The target is a GIY-YIG domain-containing protein from candidate division MSBL1, possibly just one domain of it: MYYVYMLRLSDNSIYTGFTSDLEGRIKAHKSGRGSKYVKGRLPLKLVYVEKHKSRSEVMHRENQIKKWSKEKKEKLIQNQKPLKP

The starting binder is a nanobody (VHH), numbered sequentially along its chain: QVQLVESGGGSVQAGGSLRLSCAASGKTNGILAMGWFRQAPGKEREGVAALEFVLGNTYYADSVKGRFTVSLDNAKNTVYLQMNSLKPEDTALYYCAAAGSLDFDMFDPSNYEYWGQGTQVTVSA

This is the structural model for those sequences.
Amino acid sequence: MYYVYMLRLSDNSIYTGFTSDLEGRIKAHKSGRGSKYVKGRLPLKLVYVEKHKSRSEVMHRENQIKKWSKEKKEKLIQNQKPLKP
Amino acid sequence: QVQLVESGGGSVQAGGSLRLSCAASGKTNGILAMGWFRQAPGKEREGVAALEFVLGNTYYADSVKGRFTVSLDNAKNTVYLQMNSLKPEDTALYYCAAAGSLDFDMFDPSNYEYWGQGTQVTVSA
């Protein structure tokens, strides 16, 4: 299982990434072992996740999202429904 | 814009059981985590149990593992805390909390922006 995720950073920007190990990747970012961009803008909060079955699907989706405006990313975050599995 | 209402608190003898409820209302579509915290007189607020809605994991403080169970009723937008084998040291004001973000530090109260009013649990010897 693969995940596209969005982090809200300390400057209120949105960072998009993908991973097969969501909790491990978020902990790495929190400890400054992720990207230099995220490290320079701690603290972070995970605000969005999508599940994908394959690496090719998740990479395609992440590339698509990275081209979006902040406003479009914010709308996607606002419309998610994670309370229902 | 989320409201949380706890219920189910009360007095019980040691070894007894209680089930706390936390009903969520308002704009709940952005909630990624919910947790139970407690505070006894003269003590600091502490995390008890939590769940997150991204991976579906549950988390428990060591002091309550095997005795407390957190669960969700999707149909009622309600989170429960089933408390079994209660001890006098479980006596506290119990709070429900919810977060629109997640960092997997589930027992840090600063990660939760919505809080209930609290419900009292009293366990007598």
């Amino acid at each position: 299982m693969y995940y596209v995720y969005m982090l809200r950073l300390s400057d209120n920007s949105i960072y998009t990434g993908f991973t097969s190990d969501l909790e491990g990747r978020i902990k790495a970012h929190k400890s400054g072992r992720g990207s230099k961009y995220v490290k320079g803008r701690l603290p972070l909060k995970l605000v969005y996740v999508e599940k994908h079955k394959s690496r090719s699907e998740v990479m395609h989706r992440e590339n698509q999202i990275k081209k979006w405006s902040k406003e479009k990313k914010e709308k996607l975050i606002q419309n998610q429904k994670p309370l229902k599995p | 814009q989320v409201q949380l209402v706890e219920s189910g608190g009360g007095s019980v003898q040691a070894g007894g059981s209680l089930r706390l409820s936390c009903a969520a209302s308002g704009k709940t579509n952005g909630i990624l985590a919910m947790g139970w915290f407690r505070q006894a007189p003269g003590k600091e607020r502490e995390g008890v149990a939590a769940l997150e809605f991204v991976l579906g994991n549950t988390y428990y403080a060591d002091s309550v593992k095997g005795r407390f169970t957190v669960s969700l009723d999707n149909a009622k937008n309600t989170v429960y805390l089933q408390m079994n084998s209660l001890k006098p040291e479980d006596t506290a004001l119990y709070y429900c909390a919810a977060a629109g973000s997640l960092d997997f530090d589930m027992f840090d109260p600063s990660n939760y922006e919505y809080w209930g009013q609290g419900t009292q649990v009293t366990v007598s010897a």

The site spans the target's strands (Tyr3, Lys45 to Val49), a helix (Leu22, Glu23, Ile26, Lys30) and the C-terminal stretch from Gln78 to Pro85. The nanobody's CDR3 meets the helix and the Lys45–Leu46 strand segment, CDR2 covers a mostly hydrophobic patch, and CDR1 reaches target Val47 and Gln78.

All structures and binding effects here are model predictions, and experiments might show otherwise. Each variant carries mutations in the nanobody and is compared with the parent, the best design up to that point.

What does D103P do in CDR3?

Prediction: It greatly destabilizes the complex. The parent's Asp103 engages target Lys30 through a salt bridge, a backbone hydrogen bond and packing, whereas the variant has no reliable binding pose. Proline removes the charge and restricts the backbone, and either could be responsible.

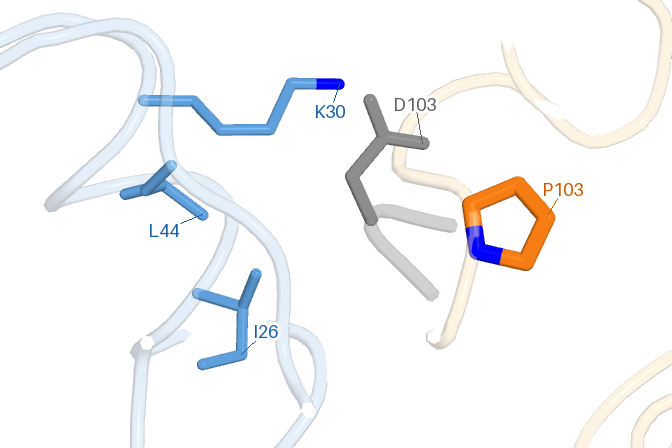
D103P is laid onto the parent's pose near target Ile26, Lys30 and Leu44, with the old side chain gray, the new one orange and target residues blue. Throughout, dashed lines are the polar contacts of just the one model drawn; some don't hold up in repeat predictions, and the text doesn't count them.

How does the CDR3 variant G100R/L102D/F104G fare?

Prediction: Binding is sharply diminished. In the parent, Gly100 grazes target Val47, Leu102 packs against target Leu46 and hydrogen-bonds to it backbone to backbone, and Phe104 rests on target Glu23 and Ile26. The variant cannot be placed with confidence. Losing two hydrophobic side chains is a plausible cause, though the added arginine may also matter.

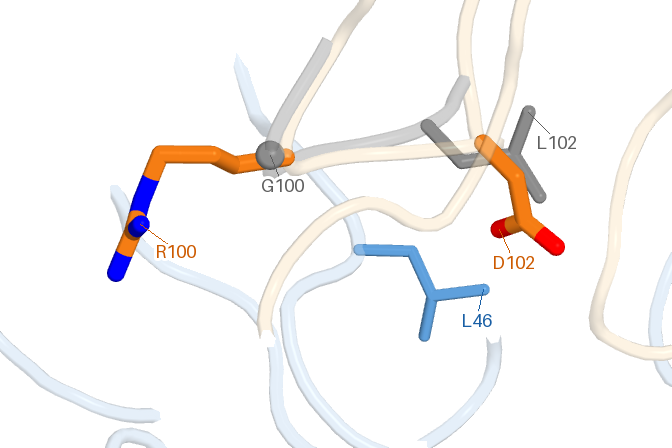
L102D and G100R are overlaid on the parent's pose beside target Leu46.

What happens with I31H/V54I/S101D, one mutation in each CDR?

Prediction: The complex is strongly destabilized. The parent's Ile31 brushes target Pro82, Val54 lies against target Val49, and Ser101 against target Lys45. Aspartate near a lysine looks reasonable and isoleucine adds just one carbon to valine, yet no dependable pose emerges. The three effects cannot be separated.

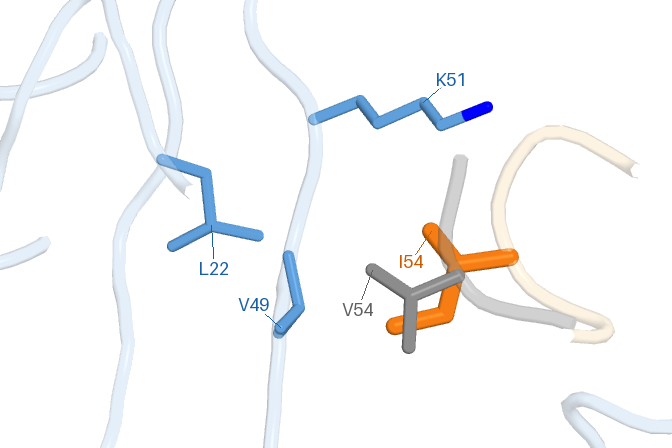
V54I is superimposed on the parent's pose with target Leu22, Val49 and Lys51.

Does M34H, in CDR1, change binding?

Prediction: Binding stays about the same. Neither methionine nor histidine here touches the target consistently. Elsewhere, binder Leu32, Phe53 and Tyr59 gain packing against target Leu83, Lys84 and Glu23, respectively, while binder Asp103 loses its backbone hydrogen bond to target Lys30. These shifts may offset each other, and the parent is kept.

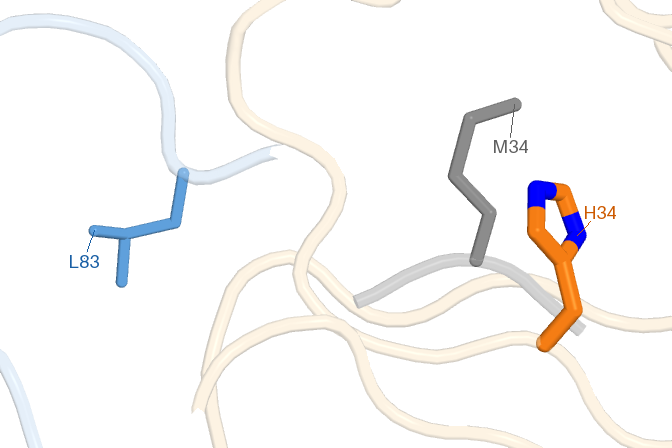
M34H is shown with target Leu83.

What is the effect of N29D/Y59W/D103E across the three CDRs?

Prediction: Together they diminish binding severely. The parent's Asn29 hydrogen-bonds to the backbone of target Gln78, Tyr59 skims target Glu23, and Asp103 pairs with target Lys30. The variant's placement is uncertain. Glutamate preserves the charge at 103, so retaining that charge does not by itself protect the complex, although the other two mutations could be at fault.

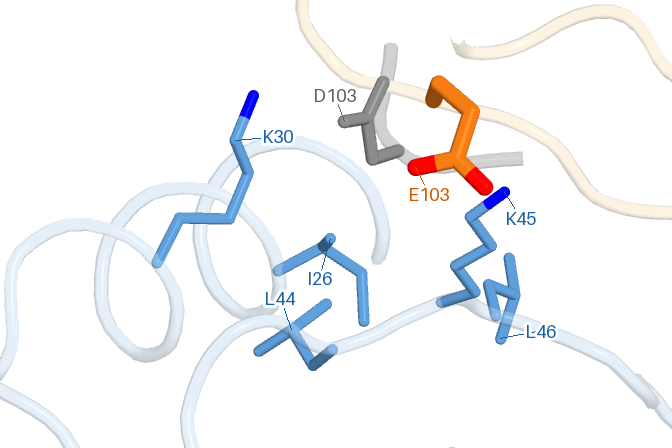
D103E is set on the parent's pose among target Ile26, Lys30, Leu44, Lys45 and Leu46.

And F53I/S101L/D103N, in CDR2 and CDR3?

Prediction: This combination destabilizes the complex. It removes the Phe53 ring from target Leu83, enlarges the small Ser101 beside target Lys45, and neutralizes Asp103 opposite target Lys30. No trustworthy pose results. Asparagine cannot form a salt bridge, which may contribute, but none of the mutations is tested alone.

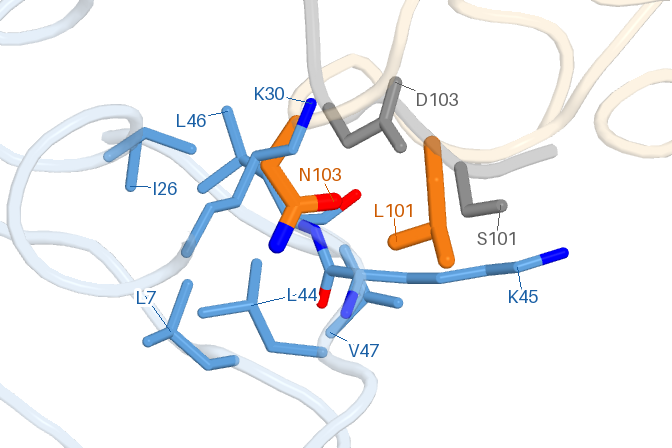
D103N and S101L are mapped onto the parent's pose near target Ile26, Lys30 and Leu44 to Val47.

What follows from F104Y in CDR3?

Prediction: A large drop in binding follows. The parent's Phe104 packs against Glu23 and Ile26 on the target helix, and the tyrosine variant finds no convincing pose. The only addition is a hydroxyl, which suggests that this spot accommodates a polar ring tip poorly.

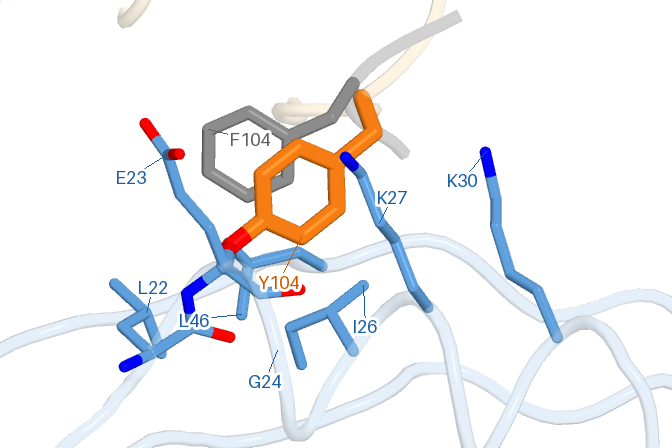
F104Y is shown with target residues including Leu22, Glu23, Ile26 and Leu46.

How does N29S affect CDR1's binding?

Prediction: It makes no appreciable difference, and the parent stays. Asn29 hydrogen-bonds to the backbone of target Gln78, while the shorter serine only brushes target Gln80 and Lys81. That bond appears dispensable, perhaps because water can readily replace it.

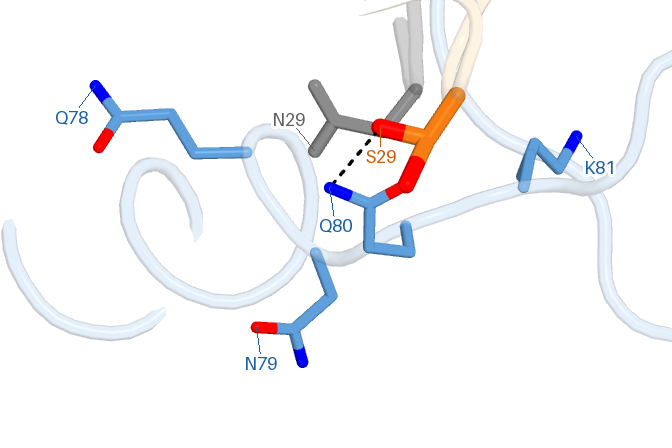
N29S is shown beside target Gln78, Asn79, Gln80 and Lys81.

What about L32T, also in CDR1?

Prediction: Threonine diminishes binding. The parent's Leu32 packs against target Val47, and the variant lacks a well-defined pose. A shorter, more polar side chain probably covers this hydrophobic surface less well.

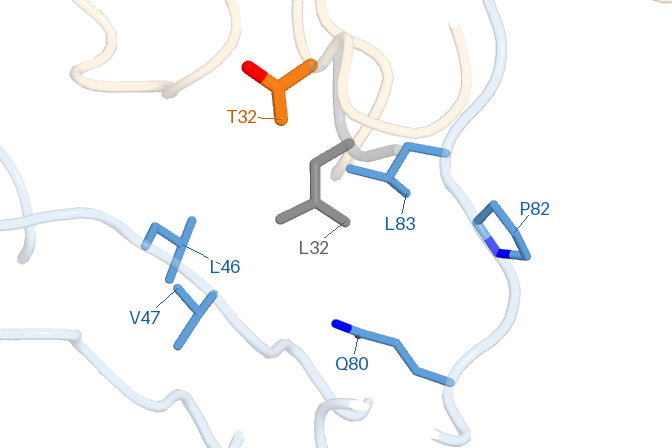
L32T is shown with target Leu46, Val47, Gln80, Pro82 and Leu83.

Where does N57S/M106F/F107L, in CDR2 and CDR3, leave the complex?

Prediction: The complex is destabilized. The parent's Asn57 only grazes target Glu23, and neither Met106 nor Phe107 makes lasting contact, yet the variant cannot be positioned reliably. Direct contacts do not explain this, though a change in CDR3's shape might.

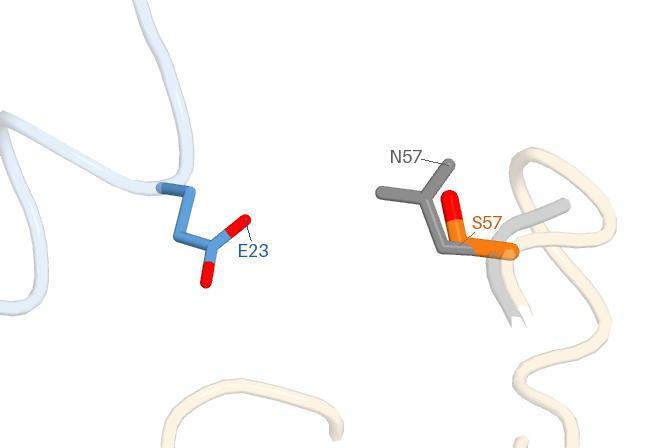
N57S is laid onto the parent's pose next to target Glu23.

What does L32M do in CDR1?

Prediction: Methionine boosts binding. Where Leu32 packs only against target Val47, Met32 reaches target Leu46, Val47 and Leu83. Its longer, flexible, nonpolar chain seems to span the gap between the strand and the C-terminal loop, which also fits the loss with threonine. This variant becomes the parent.

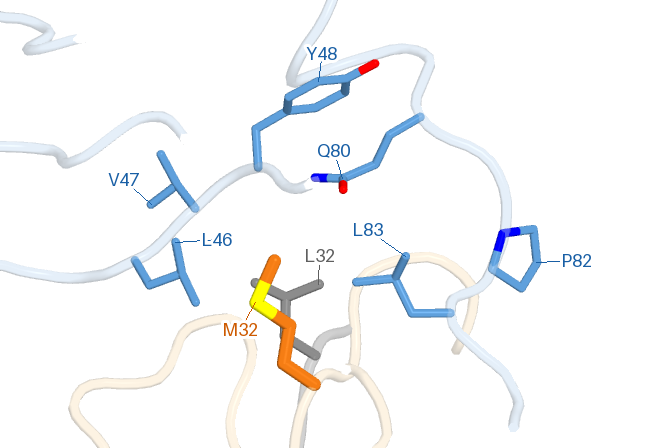
L32M is shown among target Leu46, Val47, Tyr48, Gln80, Pro82 and Leu83.

How does this parent respond to G30H in CDR1?

Prediction: Binding is essentially unchanged. Neither the binder's Gly30 nor the histidine replacing it holds a steady contact with the target, so the ring appears to add nothing. Glycine is retained.

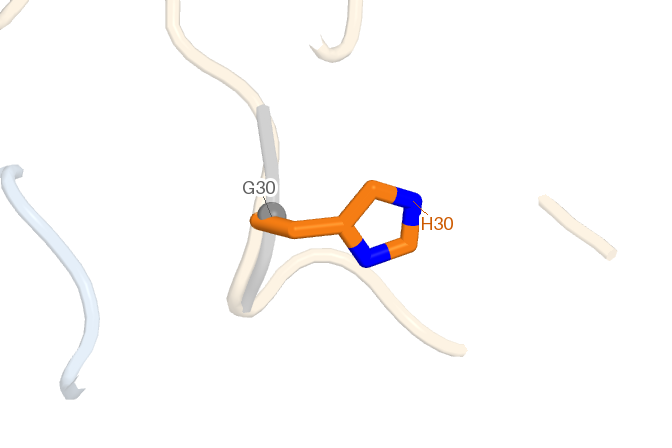
G30H is shown with no target residue close enough to draw.

What comes of G100Q in CDR3?

Prediction: It stabilizes the complex. Neither glycine nor glutamine at 100 makes a persistent target contact here, and binder Leu55 loses its packing against target Leu22, so contacts do not account for the gain. Replacing a flexible glycine may help hold CDR3 in shape. The parent now carries L32M/G100Q.

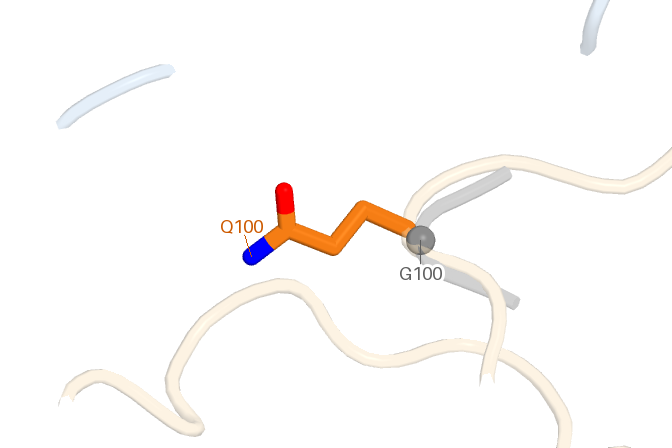
G100Q is shown, with no target residue within drawing range.

How does V54Y/F104I/N111D, in CDR2 and CDR3, compare?

Prediction: Binding is greatly diminished. The parent's Val54 packs against target Val49, Phe104 lies on target Glu23 and Ile26, and Asn111 hydrogen-bonds to target Lys45. The variant yields no credible pose. Crowding at 54 and loss of the flat ring at 104 are both possible causes, and the new charge at 111 cannot be judged separately.

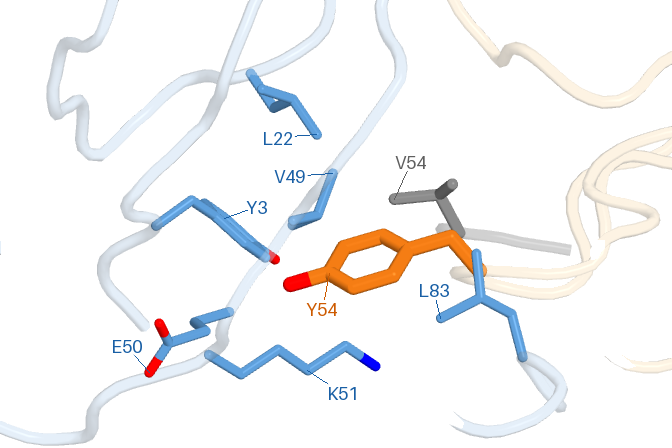
V54Y is overlaid on the parent's pose near target Tyr3, Leu22, Val49, Lys51 and Leu83.

What is the result of F104W in CDR3?

Prediction: Tryptophan destabilizes the complex. It keeps phenylalanine's contacts with target Glu23 and Ile26 and adds target Leu22 and Leu46, while binder Asn29 loses its packing against target Pro82. More contact need not mean a better fit. The larger ring may shift the nanobody, or its NH may be unwelcome, as tyrosine's hydroxyl seems to be.

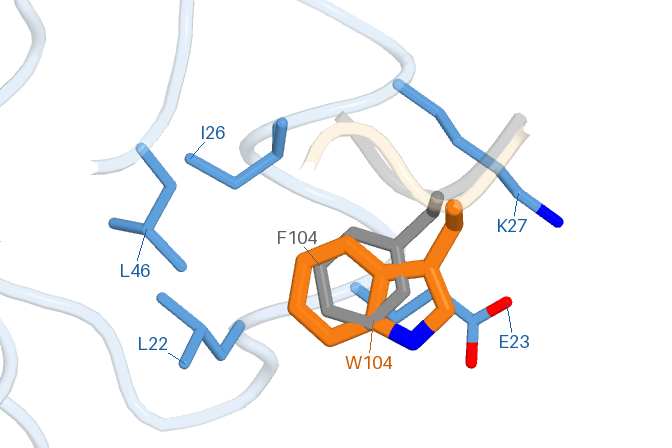
F104W is shown with target Leu22, Glu23, Ile26, Lys27 and Leu46.

Does L102I/D105E/F107L, all in CDR3, alter binding?

Prediction: The net effect is negligible. Ile102 preserves leucine's backbone hydrogen bond and packing with target Leu46. Glu105 forms a salt bridge with target Lys30, which the shorter Asp105 only brushes, and position 107 still has no steady contact. Binder Phe104 gains target Leu22 and Leu46, but binder Asn29 loses target Gln78 and Pro82. Gains and losses may cancel, and the parent stands.

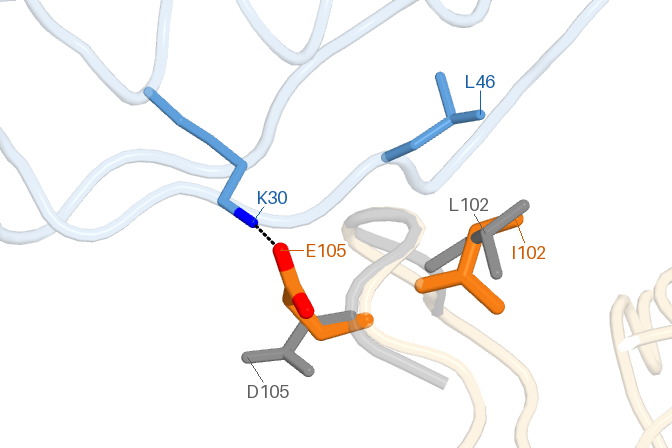
L102I and D105E are shown with target Lys30 and Leu46.

What does G30H do when the parent includes G100Q?

Prediction: Here it diminishes binding. The binder's Gly30 skims target Gln80, whereas His30 packs against target Gln78 and Gln80 and hydrogen-bonds to the Gln78 backbone, a bond that binder Asn29 loses. This exchange does not clearly explain the decline. Since G30H was neutral earlier, its effect seems to depend on the surrounding design.

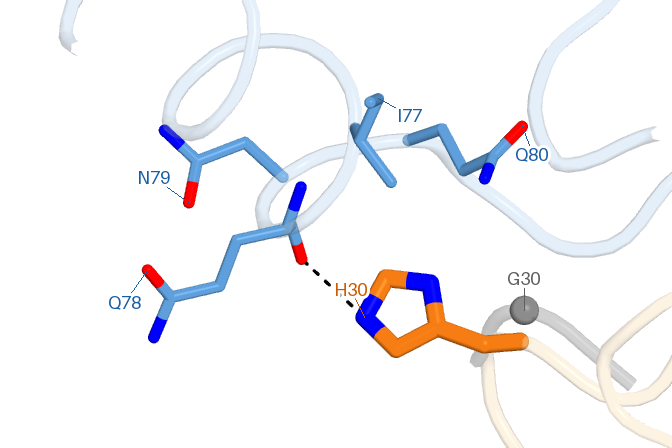
G30H is shown beside target Ile77, Gln78, Asn79 and Gln80.

How does L51F/L102I/D105E, in CDR2 and CDR3, fare?

Prediction: The trio stabilizes the complex and is carried forward. Unlike Leu51, Phe51 packs against target Pro85, while the framework's Leu72 loses that contact. Ile102 maintains the interactions with target Leu46, and Glu105 again bridges to target Lys30. Aromatic rings suit proline, so Phe51 may help. However, the earlier neutral trio also contained F107L, so no single mutation can take the credit.

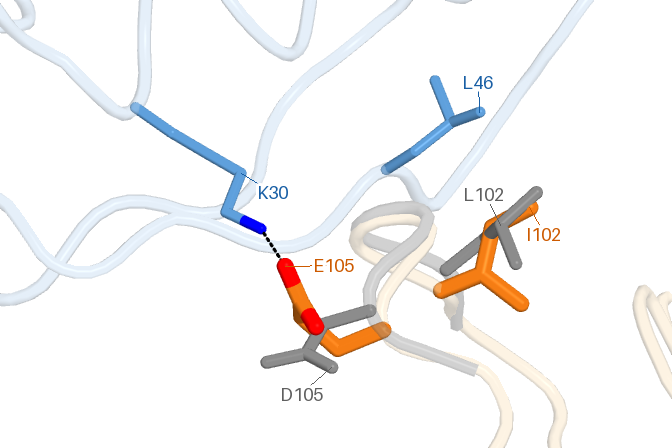
L102I and D105E appear with target Lys30 and Leu46.

The best design overall carries L32M/L51F/G100Q/L102I/D105E: QVQLVESGGGSVQAGGSLRLSCAASGKTNGIMAMGWFRQAPGKEREGVAAFEFVLGNTYYADSVKGRFTVSLDNAKNTVYLQMNSLKPEDTALYYCAAAQSIDFEMFDPSNYEYWGQGTQVTVSA

It is predicted to bind far better than the starting nanobody, with moderate confidence in the modelled interface.

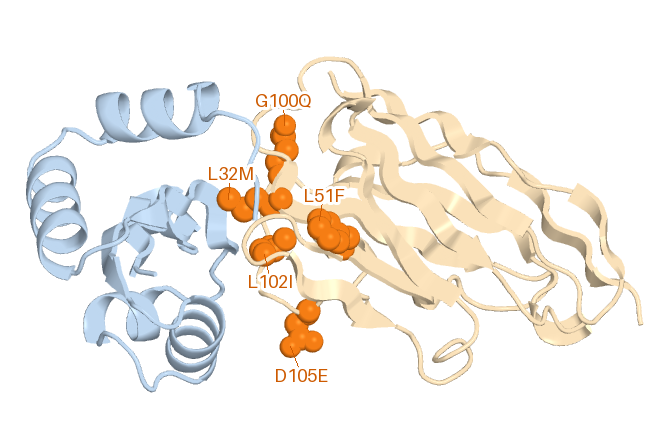
The final complex has the target in pale blue, the binder in pale orange, and side chains that differ from the start as orange spheres.

So what does this target want from a binder?

The predictions favor a CDR3 with leucine or isoleucine at 102 against target Leu46, aspartate at 103 facing target Lys30, and phenylalanine at 104 on the target helix. Glutamine is preferred to glycine at 100, apparently indirectly. In CDR1, a long, nonpolar methionine at 32 is favored, covering target Leu46, Val47, Tyr48 and Leu83 in the final model.

The best design also keeps the binder's hydrophobic Phe53, Val54 and Leu55 against target Leu83, Val49, Tyr3 and Leu22, with Ser101 and Asn111 at target Lys45. Binder Phe51 on target Pro85 and Glu105 beside target Lys30 are supported only as part of a combination.

The predictions argue against proline at binder position 103, tyrosine or tryptophan at 104, threonine at 32, and histidine at 30 once Gln100 is present. Every variant altering 53, 54 or 101 is also predicted to lose binding, though always with other mutations alongside. Serine at 29 and histidine at 34 are tolerated in the starting design, with no expected benefit.